Designing a minibinder against a bacterial glutathione peroxidase

A site built mostly of loops, with aromatic rings, charged side chains and exposed backbone side by side, poses a chemical problem: a binder must cover the greasy surfaces without stranding polar groups away from water. Here such a site belongs to a bacterial glutathione peroxidase, and the binder has 63 residues.

Target sequence: MKILLSAALLAATTAQACPDYLNLELRELATTTRHHLCQLTEGKVVLVVNTASYCGYTRQFASLERLHRQYAQRGLVVLGFPSNDFRQEDGSEEKAAGVCRRDYGVTFPMFNFSHVRGAEANALFKALAAYSRAPDWNFNKYLLGRDGKLIARYGAGQTPDRNPLLRQIEQALSQ

Starting binder: GKRMARLLVIIRLKDGRVLKFIITQELEDDEIDEEEFGKAVNKFLAENGLDLDNVEKIKHKEI

Predicted structure:
């Protein structure tokens, strides 16, 4: 009776370590559901956007939603960070969610109200400020590669689904 | 389409003051240009010795 010892070859999994600035648990806007950004972003190209705390800027939200719907299957995730740091709305999360979801059809993840600049910014926006610069108004965009590292930052004037940002998204998705 | 519009900008400060100024900008599909609006607000605040930390709320309306 021959005993066959199977040596299990442990394949070294080169899973990308989640960067500390994506190791965040956040609540989905106007719900009790919580998300871990590492899980949402693993292996994906990430577009981080600090948004108004209300959805009055329909063209920017429409452009972000088009990106989300068109590129999600190719590995793009759009993350919205509503903030009142630019003082354009007193808004409650319920009001913001009502307008964004019901009236403008936003389906990409949006999180609880937070600070996106200064000492009270969350770890993600502190890292973005350190690697580039903090948001200077609503609708700053930060493109992260599939490894979670910052590729580029765009100001409020960059339409999300237009060049040069669109070209950089497609390049990142091809990697 | 694109058109020129006059916007009344209304800024309520945390100390209770209300400041107002008028800007002109090109609207596209009846929406403000966020970048130009933000620049105008920050410039106005700086000219008055203020920054966003002094501000409670910013509104605008077309006039």
């Amino acid at each position: 009776m021959k005993i066959l010892l199977s040596a299990a070859l442990l394949a070294a999994t080169t899973a990308q370590a989640c960067p500390d600035y994506l190791n965040l648990e956040l609540r989905e806007l106007a719900t009790t559901t919580r998300h871990h950004l590492c899980q949402l972003t693993e292996g994906k190209v990430v577009l981080v956007v600090n948004t108004a705390s209300y959805c009055g800027y329909t063209r920017q939200f429409a452009s972000l939603e088009r990106l989300h719907r068109q590129y999600a299957q190719r590995g793009l995730v759009v993350l919205g960070f509503p903030s009142n740091d630019f003082r354009q709305e007193d808004g409650s999360e319920e009001k913001a969610a009502g307008v964004c979801r019901r009236d403008y059809g936003v389906t990409f993840p949006m999180f609880n109200f937070s600070h996106v600049r200064g000492a009270e910014a969350n770890a993600l926006f502190k890292a973005l400020a350190a690697y580039s610069r903090a948001p200077d108004w609503n609708f700053n965009k930060y493109l992260l590669g599939r490894d979670g590292k910052l590729i580029a930052r765009y100001g409020a004037g960059q339409t999300p689904d237009r060049n040069p940002l669109l070209r950089q998204i497609e390049q990142a998705l091809s990697q | 389409g694109k058109r020129m519009a006059r916007l009344l900008v209304i800024i309520r400060l945390k100390d209770g003051r209300v400041l107002k100024f008028i800007i002109t900008q090109e609207l596209e599909d009846d929406e403000i240009d966020e970048e130009e609006f933000g620049k105008a607000v920050n410039k106005f605040l700086a000219e008055n010795g203020l920054d966003l930390d002094n501000v409670e709320k910013i509104k605008h309306k077309e006039i």

All structures and outcomes here come from computation, and no affinity is measured. Each step makes several swaps in the current lead, the best binder so far, and is judged against it.

Step 1. Q: What comes of swapping glycine 38 to leucine, glutamate 56 to tyrosine and lysine 57 to tyrosine? A: Predicted affinity decreases sharply, and the starting design stays. In that design, binder Lys57 forms a salt bridge with target Asp90, which tyrosine cannot reproduce. The variant has no reliable modelled placement, so the cause is uncertain.

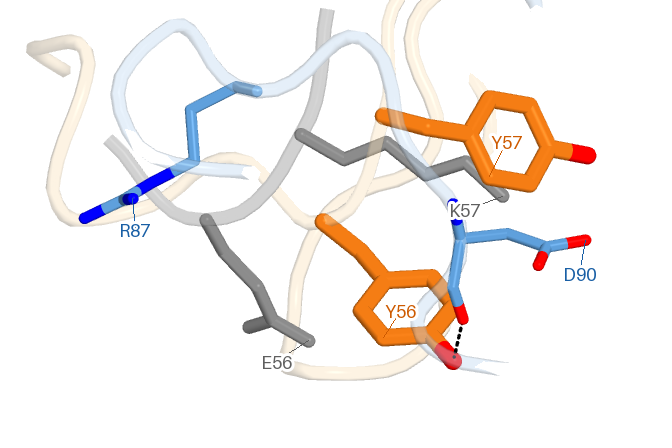
Lysine 57 to tyrosine and glutamate 56 to tyrosine near target Arg87 and Asp90, with old side chains gray, new ones orange and target residues blue. The close-ups each come from a single predicted structure, whose polar contacts are dashed; some don't hold up in repeat predictions, and the text doesn't count them.

Step 2. Q: How does the binder fare with glutamate 35 to histidine, glycine 38 to tryptophan, asparagine 42 to phenylalanine and isoleucine 58 to tyrosine? A: It underperforms badly in silico, with no dependable binding geometry. Binder Gly38 and Asn42 lie at the edge of target Trp137, and binder Ile58 rests against target Arg87, so large rings may crowd these places.

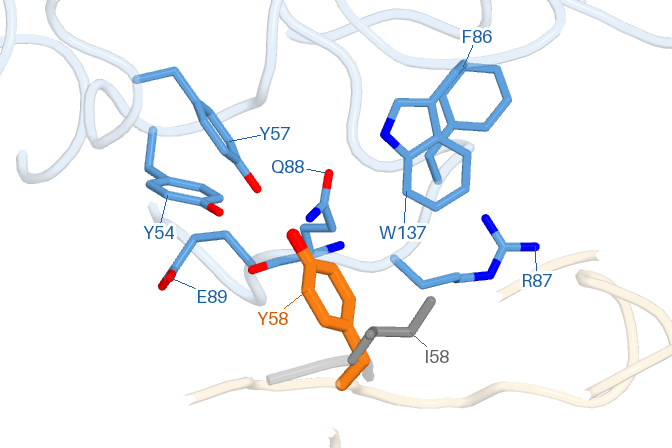
Isoleucine 58 to tyrosine, overlaid on the earlier pose, near target Phe86, Arg87 and Gln88.

Step 3. Q: What follows from glutamate 31 to alanine, phenylalanine 37 to arginine, glutamate 56 to aspartate and lysine 57 to arginine? A: Predicted affinity is lower. Binder Ala31 gives up glutamate's hydrogen bonds to target Thr58 and Arg59 and its salt bridge to the latter. Binder Arg37 no longer covers target Trp137, and binder Arg57, though still positive, misses target Asp90. New hydrogen bonds elsewhere apparently fail to compensate.

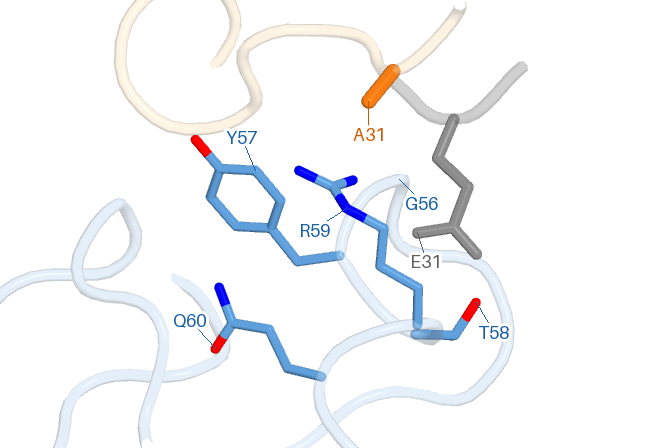
Glutamate 31 to alanine beside target Tyr57, Thr58 and Arg59.

Step 4. Q: What is the effect of glutamate 28 to glutamine, aspartate 29 to asparagine and lysine 57 to methionine? A: The result is a predicted loss. Binder residues 28 and 29 fall away from target Arg59, while binder Met57 only grazes target Asp90, without a salt bridge. Each swap removes a charge facing its opposite, which plausibly weakens the attraction.

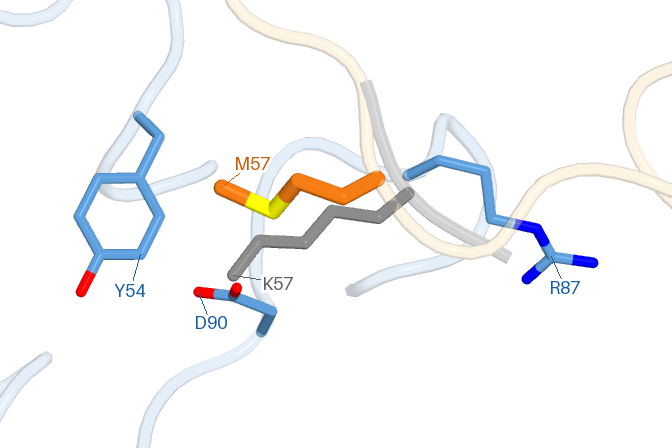
Lysine 57 to methionine near target Tyr54, Arg87 and Asp90.

Step 5. Q: What happens with glutamate 34 to glutamine and glutamate 56 to leucine? A: Predicted affinity increases, and this becomes the current lead. Binder Gln34 still lies against target Tyr57, Trp137 and Phe139, keeping the hydrogen bond to the tryptophan but losing that to the tyrosine. Binder Glu35 gains a hydrogen bond to the backbone of target Gly157, and binder residue 56 still only brushes target Arg87. A neutral amide may be easier to bury among rings than a carboxylate, though neither swap is tested alone.

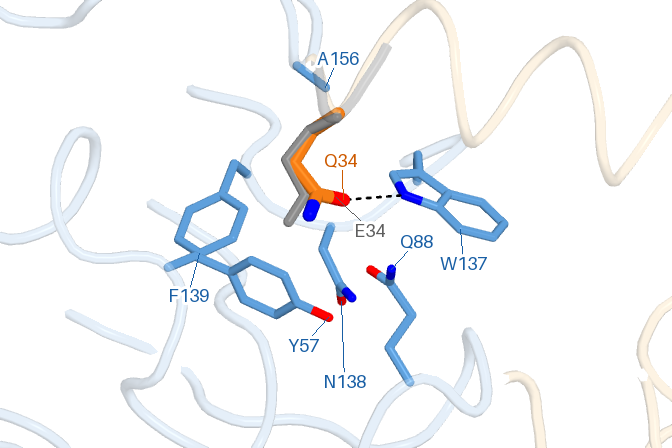
Glutamate 34 to glutamine among target Tyr57, Trp137 and Phe139.

Step 6. Q: What comes of glutamate 36 to lysine, histidine 60 to isoleucine and glutamate 62 to isoleucine? A: A large predicted gain makes this the current lead. Positions 60 and 62 in the binder's third strand, previously without stable contacts, now both press against target Tyr57, and the backbones of binder Ile62 and Ile32 hydrogen-bond to it. Binder Asp29 and Gln34 add hydrogen bonds to target Arg59 and Gly56 respectively, although binder Glu28 loses its salt bridge. Binder Lys36 stays off the interface. Nonpolar cover for the tyrosine ring is a likely contributor.

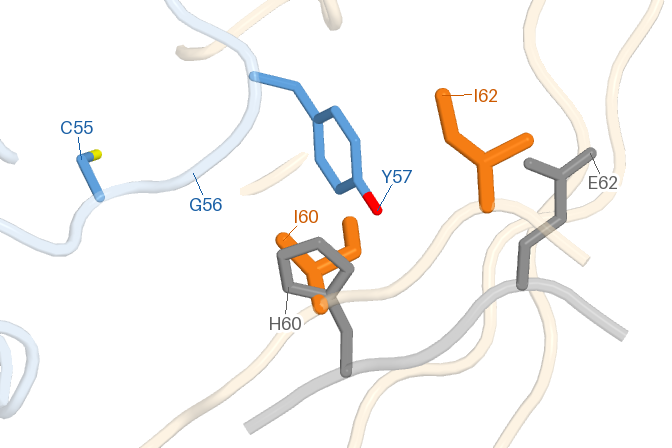
Histidine 60 to isoleucine and glutamate 62 to isoleucine near target Cys55, Gly56 and Tyr57.

Step 7. Q: How does the binder fare with isoleucine 10 to threonine, leucine 27 to isoleucine, glutamate 31 to valine and asparagine 42 to methionine? A: It outperforms the current lead in silico and replaces it. Val31, in a binder loop, still leans on target Arg59 but loses glutamate's hydrogen bond to that residue's backbone. The other three new residues make no lasting contact with the target, so the contacts do not explain the gain.

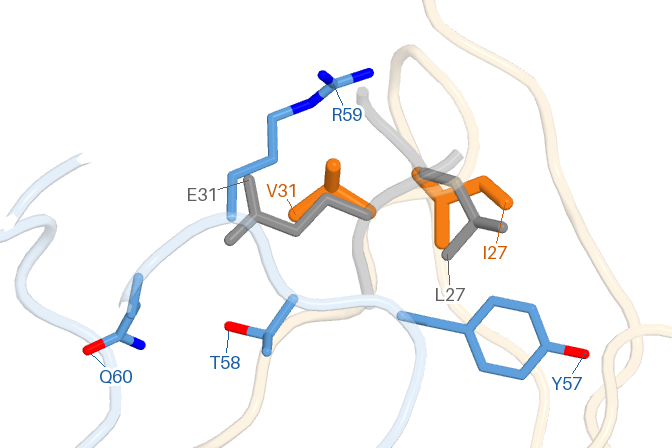
Glutamate 31 to valine and leucine 27 to isoleucine, with target Tyr57, Thr58 and Arg59.

Step 8. Q: What follows from valine 31 to phenylalanine, glycine 38 to histidine, asparagine 48 to histidine and isoleucine 60 to aspartate? A: Predicted affinity is much lower. Binder Phe31 still meets target Arg59, binder His38 adds contacts with target Asp136 and Trp137, and binder His48 makes none. However, binder Asp60 lies against target Tyr54 instead of Tyr57, and binder Ile32 also loses its hold on target Tyr57. Uncovering that ring may outweigh the additions.

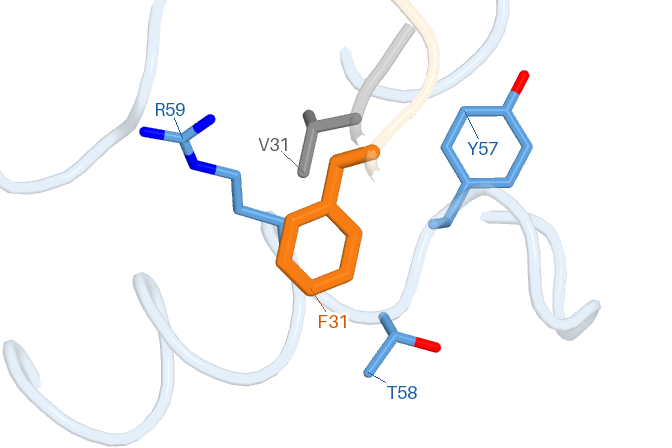
Valine 31 to phenylalanine beside target Tyr57, Thr58 and Arg59.

Step 9. Q: What happens with arginine 3 to lysine and isoleucine 62 to glutamate? A: Predicted affinity decreases. Binder residue 3 remains off the interface, and binder Glu62 keeps both the packing and the backbone hydrogen bond with target Tyr57. Binder Ile58 loses a hydrogen bond to target Gln88. The contacts change little, but a carboxylate may suit the tyrosine ring less than a hydrocarbon does.

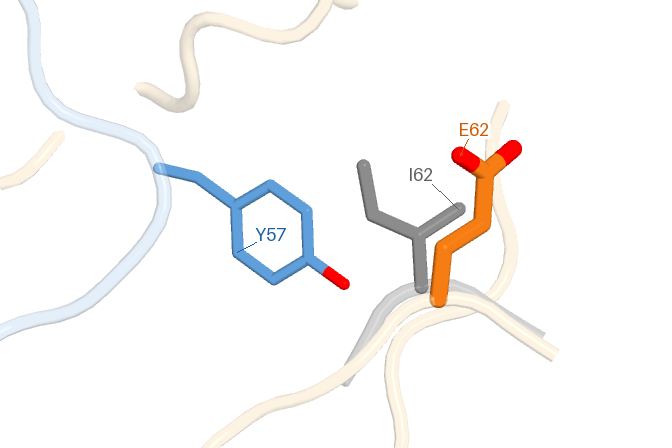
Isoleucine 62 to glutamate beside target Tyr57.

Step 10. Q: What is the effect of glutamate 35 to aspartate, glycine 38 to glutamate, valine 41 to threonine and lysine 57 to glutamine? A: The predicted loss is large, and the variant cannot be placed with confidence. In the current lead, binder Glu35, Val41 and Lys57 meet target Ala156, Trp137 and Asp90 respectively. Added polarity beside the tryptophan and removal of the lysine's charge are both possible causes.

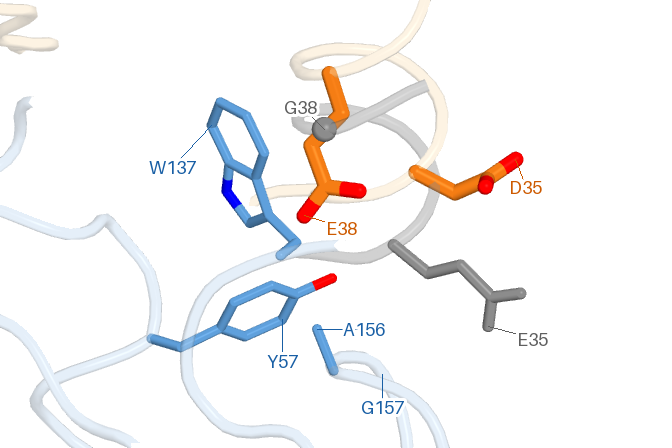
Glycine 38 to glutamate and glutamate 35 to aspartate near target Trp137, Ala156 and Gly157.

Step 11. Q: How do isoleucine 32 to glutamate and lysine 61 to isoleucine affect the design? A: Predicted affinity decreases steeply. Binder Ile32 sits against target Tyr57 and pairs with it backbone to backbone, whereas Glu32 hardly reaches it. Binder residue 61 loses a marginal contact, and binder Asp29 and Val31 lose their hold on target Arg59. This suggests that a nonpolar residue 32 helps seat the whole loop.

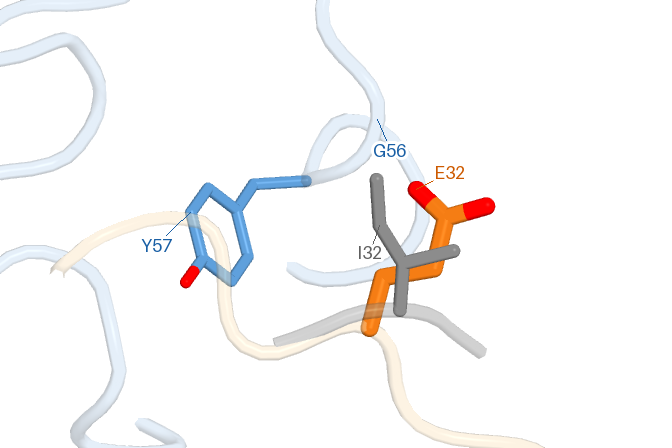
Isoleucine 32 to glutamate beside target Gly56 and Tyr57.

Step 12. Q: What comes of glutamine 34 to tyrosine and lysine 61 to phenylalanine? A: The variant underperforms by a wide margin in silico, and its position is unresolved. Binder Gln34 hydrogen-bonds to target Trp137 and the backbone of target Gly56, while binder Lys61 only skims the target. A rigid, larger ring at 34 probably cannot reproduce the amide's two links.

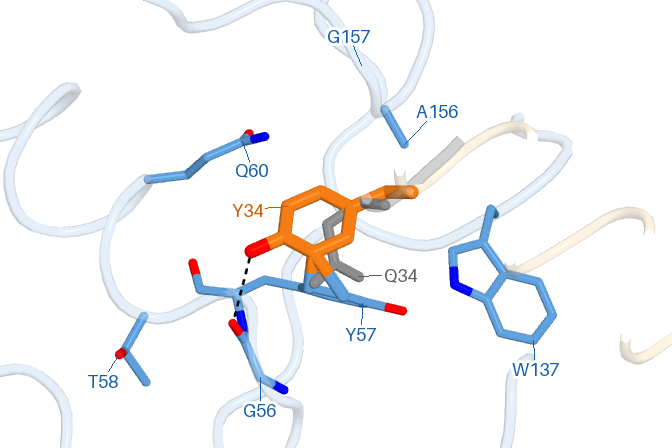
Glutamine 34 to tyrosine among target Gly56, Trp137 and Ala156.

Step 13. Q: What happens with aspartate 29 to glycine, glutamate 35 to tyrosine and leucine 52 to arginine? A: Predicted affinity is far lower, and no trustworthy complex emerges. Binder Leu52 nestles against target Phe86 and Arg87, where another arginine could be repelled. The contacts of binder Asp29 with target Arg59 and binder Glu35 with target Ala156 may also suffer.

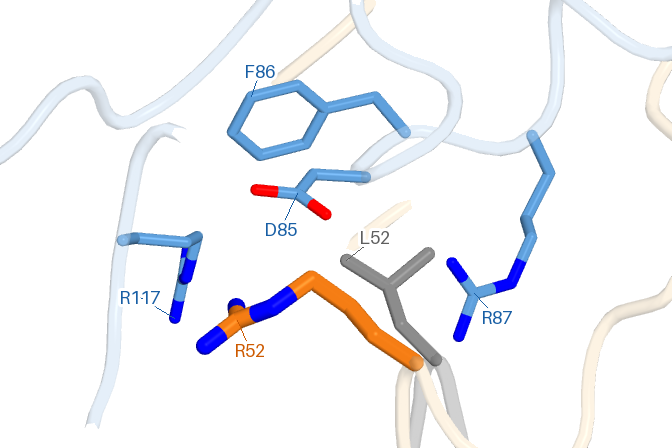
Leucine 52 to arginine, overlaid on the earlier pose, near target Asp85, Phe86 and Arg87.

Step 14. Q: What follows from leucine 56 to lysine, lysine 57 to tryptophan and isoleucine 58 to glutamine? A: These strand swaps bring a large predicted loss. Binder Gln58 keeps the backbone pairing with target Arg87 and adds contacts with target Phe86 and Trp137, while binder residue 56 stays peripheral. Binder Trp57 forfeits the salt bridge to target Asp90, and binder Asp29 loses its hydrogen bond to target Arg59. Those losses may count for more than the added contacts.

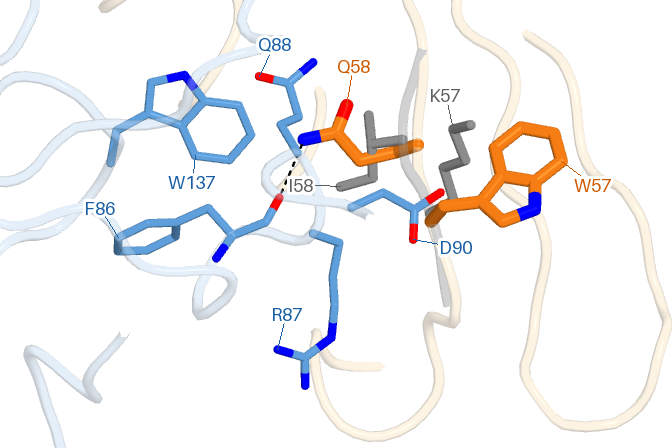
Isoleucine 58 to glutamine and lysine 57 to tryptophan near target Phe86, Arg87, Asp90 and Trp137.

Step 15. Q: How does the binder fare with leucine 52 to lysine, aspartate 53 to leucine, leucine 56 to phenylalanine and lysine 57 to arginine? A: It underperforms heavily in silico, with no settled placement. In the current lead, binder Asp53 forms a salt bridge with target Arg87. Removing that acid and putting a positive charge next door could turn attraction into repulsion.

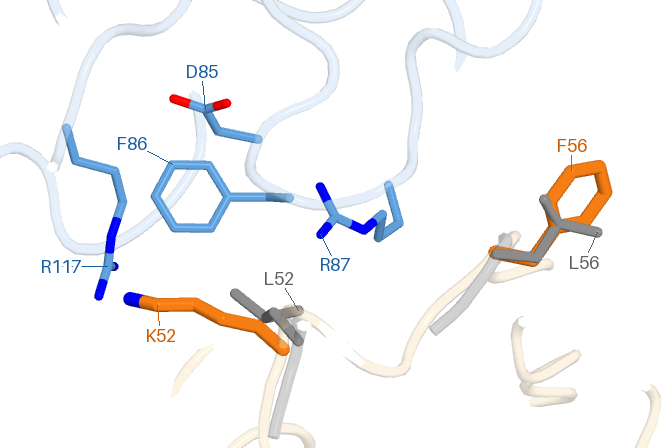
Leucine 52 to lysine and leucine 56 to phenylalanine, overlaid on the earlier pose, with target Phe86 and Arg87.

Step 16. Q: What is the effect of glutamine 34 to phenylalanine, phenylalanine 37 to isoleucine, valine 55 to alanine and leucine 56 to proline? A: Predicted affinity decreases greatly, and the new contacts cannot be read reliably. Binder Gln34 and Phe37 both engage target Trp137, and binder Val55 rests on target Arg87. Losing the amide, shrinking two nonpolar side chains or distorting the strand with proline could each contribute.

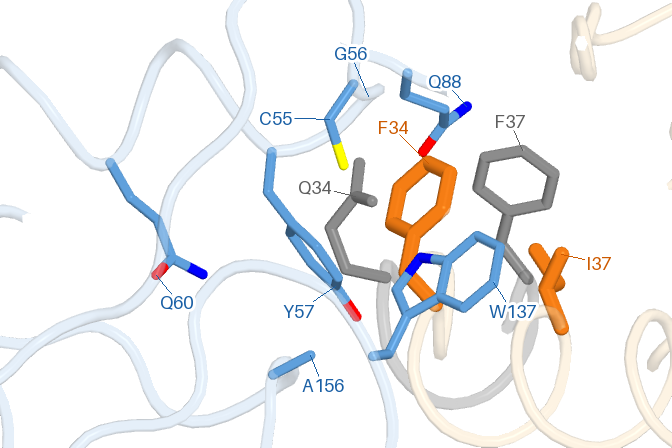
Glutamine 34 to phenylalanine and phenylalanine 37 to isoleucine near target Gly56, Gln88 and Trp137.

Step 17. Q: How do aspartate 29 to methionine and isoleucine 58 to serine affect the design? A: Predicted affinity is much lower. Binder Met29 loses the backbone hydrogen bond to target Arg59. Binder Ser58 still pairs with the backbone of target Arg87 but loses the packing against it and the hydrogen bond to target Gln88, suggesting that backbone pairing alone is not enough.

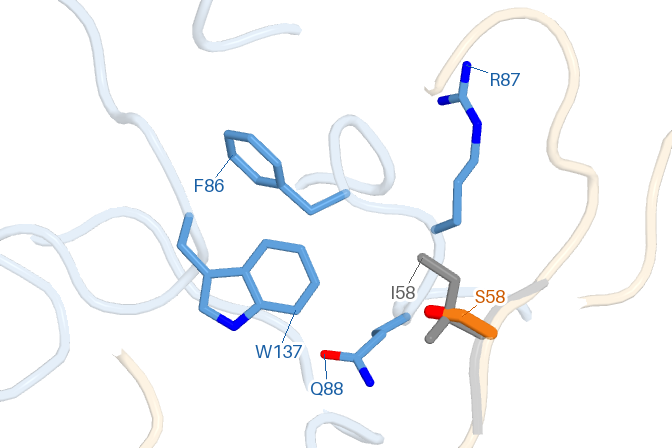
Isoleucine 58 to serine near target Phe86, Arg87 and Gln88.

The best design overall comes from step 7. It carries all the swaps of steps 5, 6 and 7, and its predicted affinity is far higher than the starting binder's, with a confidently modelled interface.

Final binder: GKRMARLLVTIRLKDGRVLKFIITQEIEDDVIDQEKFGKAVMKFLAENGLDLDNVLKIKIKII

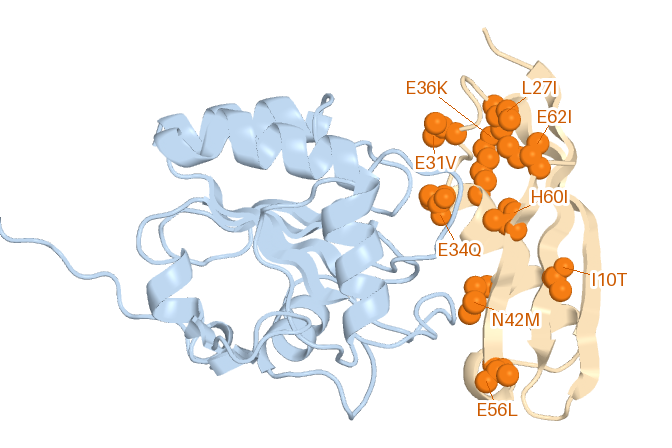
The whole final complex, with the target pale blue, the binder pale orange and side chains that differ from the start as orange spheres.

What does this target want from a binder? Since swaps always come in groups, preferences at single positions are inferences. The predictions favor nonpolar side chains around target Tyr57, supplied by binder Ile32, Ile60 and Ile62, with binder Asp29 and Val31 holding the nearby target Arg59. At target Trp137, they favor a neutral hydrogen-bonding amide, binder Gln34, alongside the hydrophobic binder Phe37 and Val41. Around target Arg87, they favor aliphatic packing and backbone hydrogen bonds from binder Leu52, Val55 and Ile58. Salt bridges from binder Asp53 to target Arg87 and binder Lys57 to target Asp90 complete that patch.

In the binder, the predictions argue against acids at 32, 60 or 62, aromatic rings at 34, positive charge at 52 and polar replacements for Ile58. Every variant that enlarges binder Gly38 or replaces binder Lys57, even with arginine, also underperforms in silico.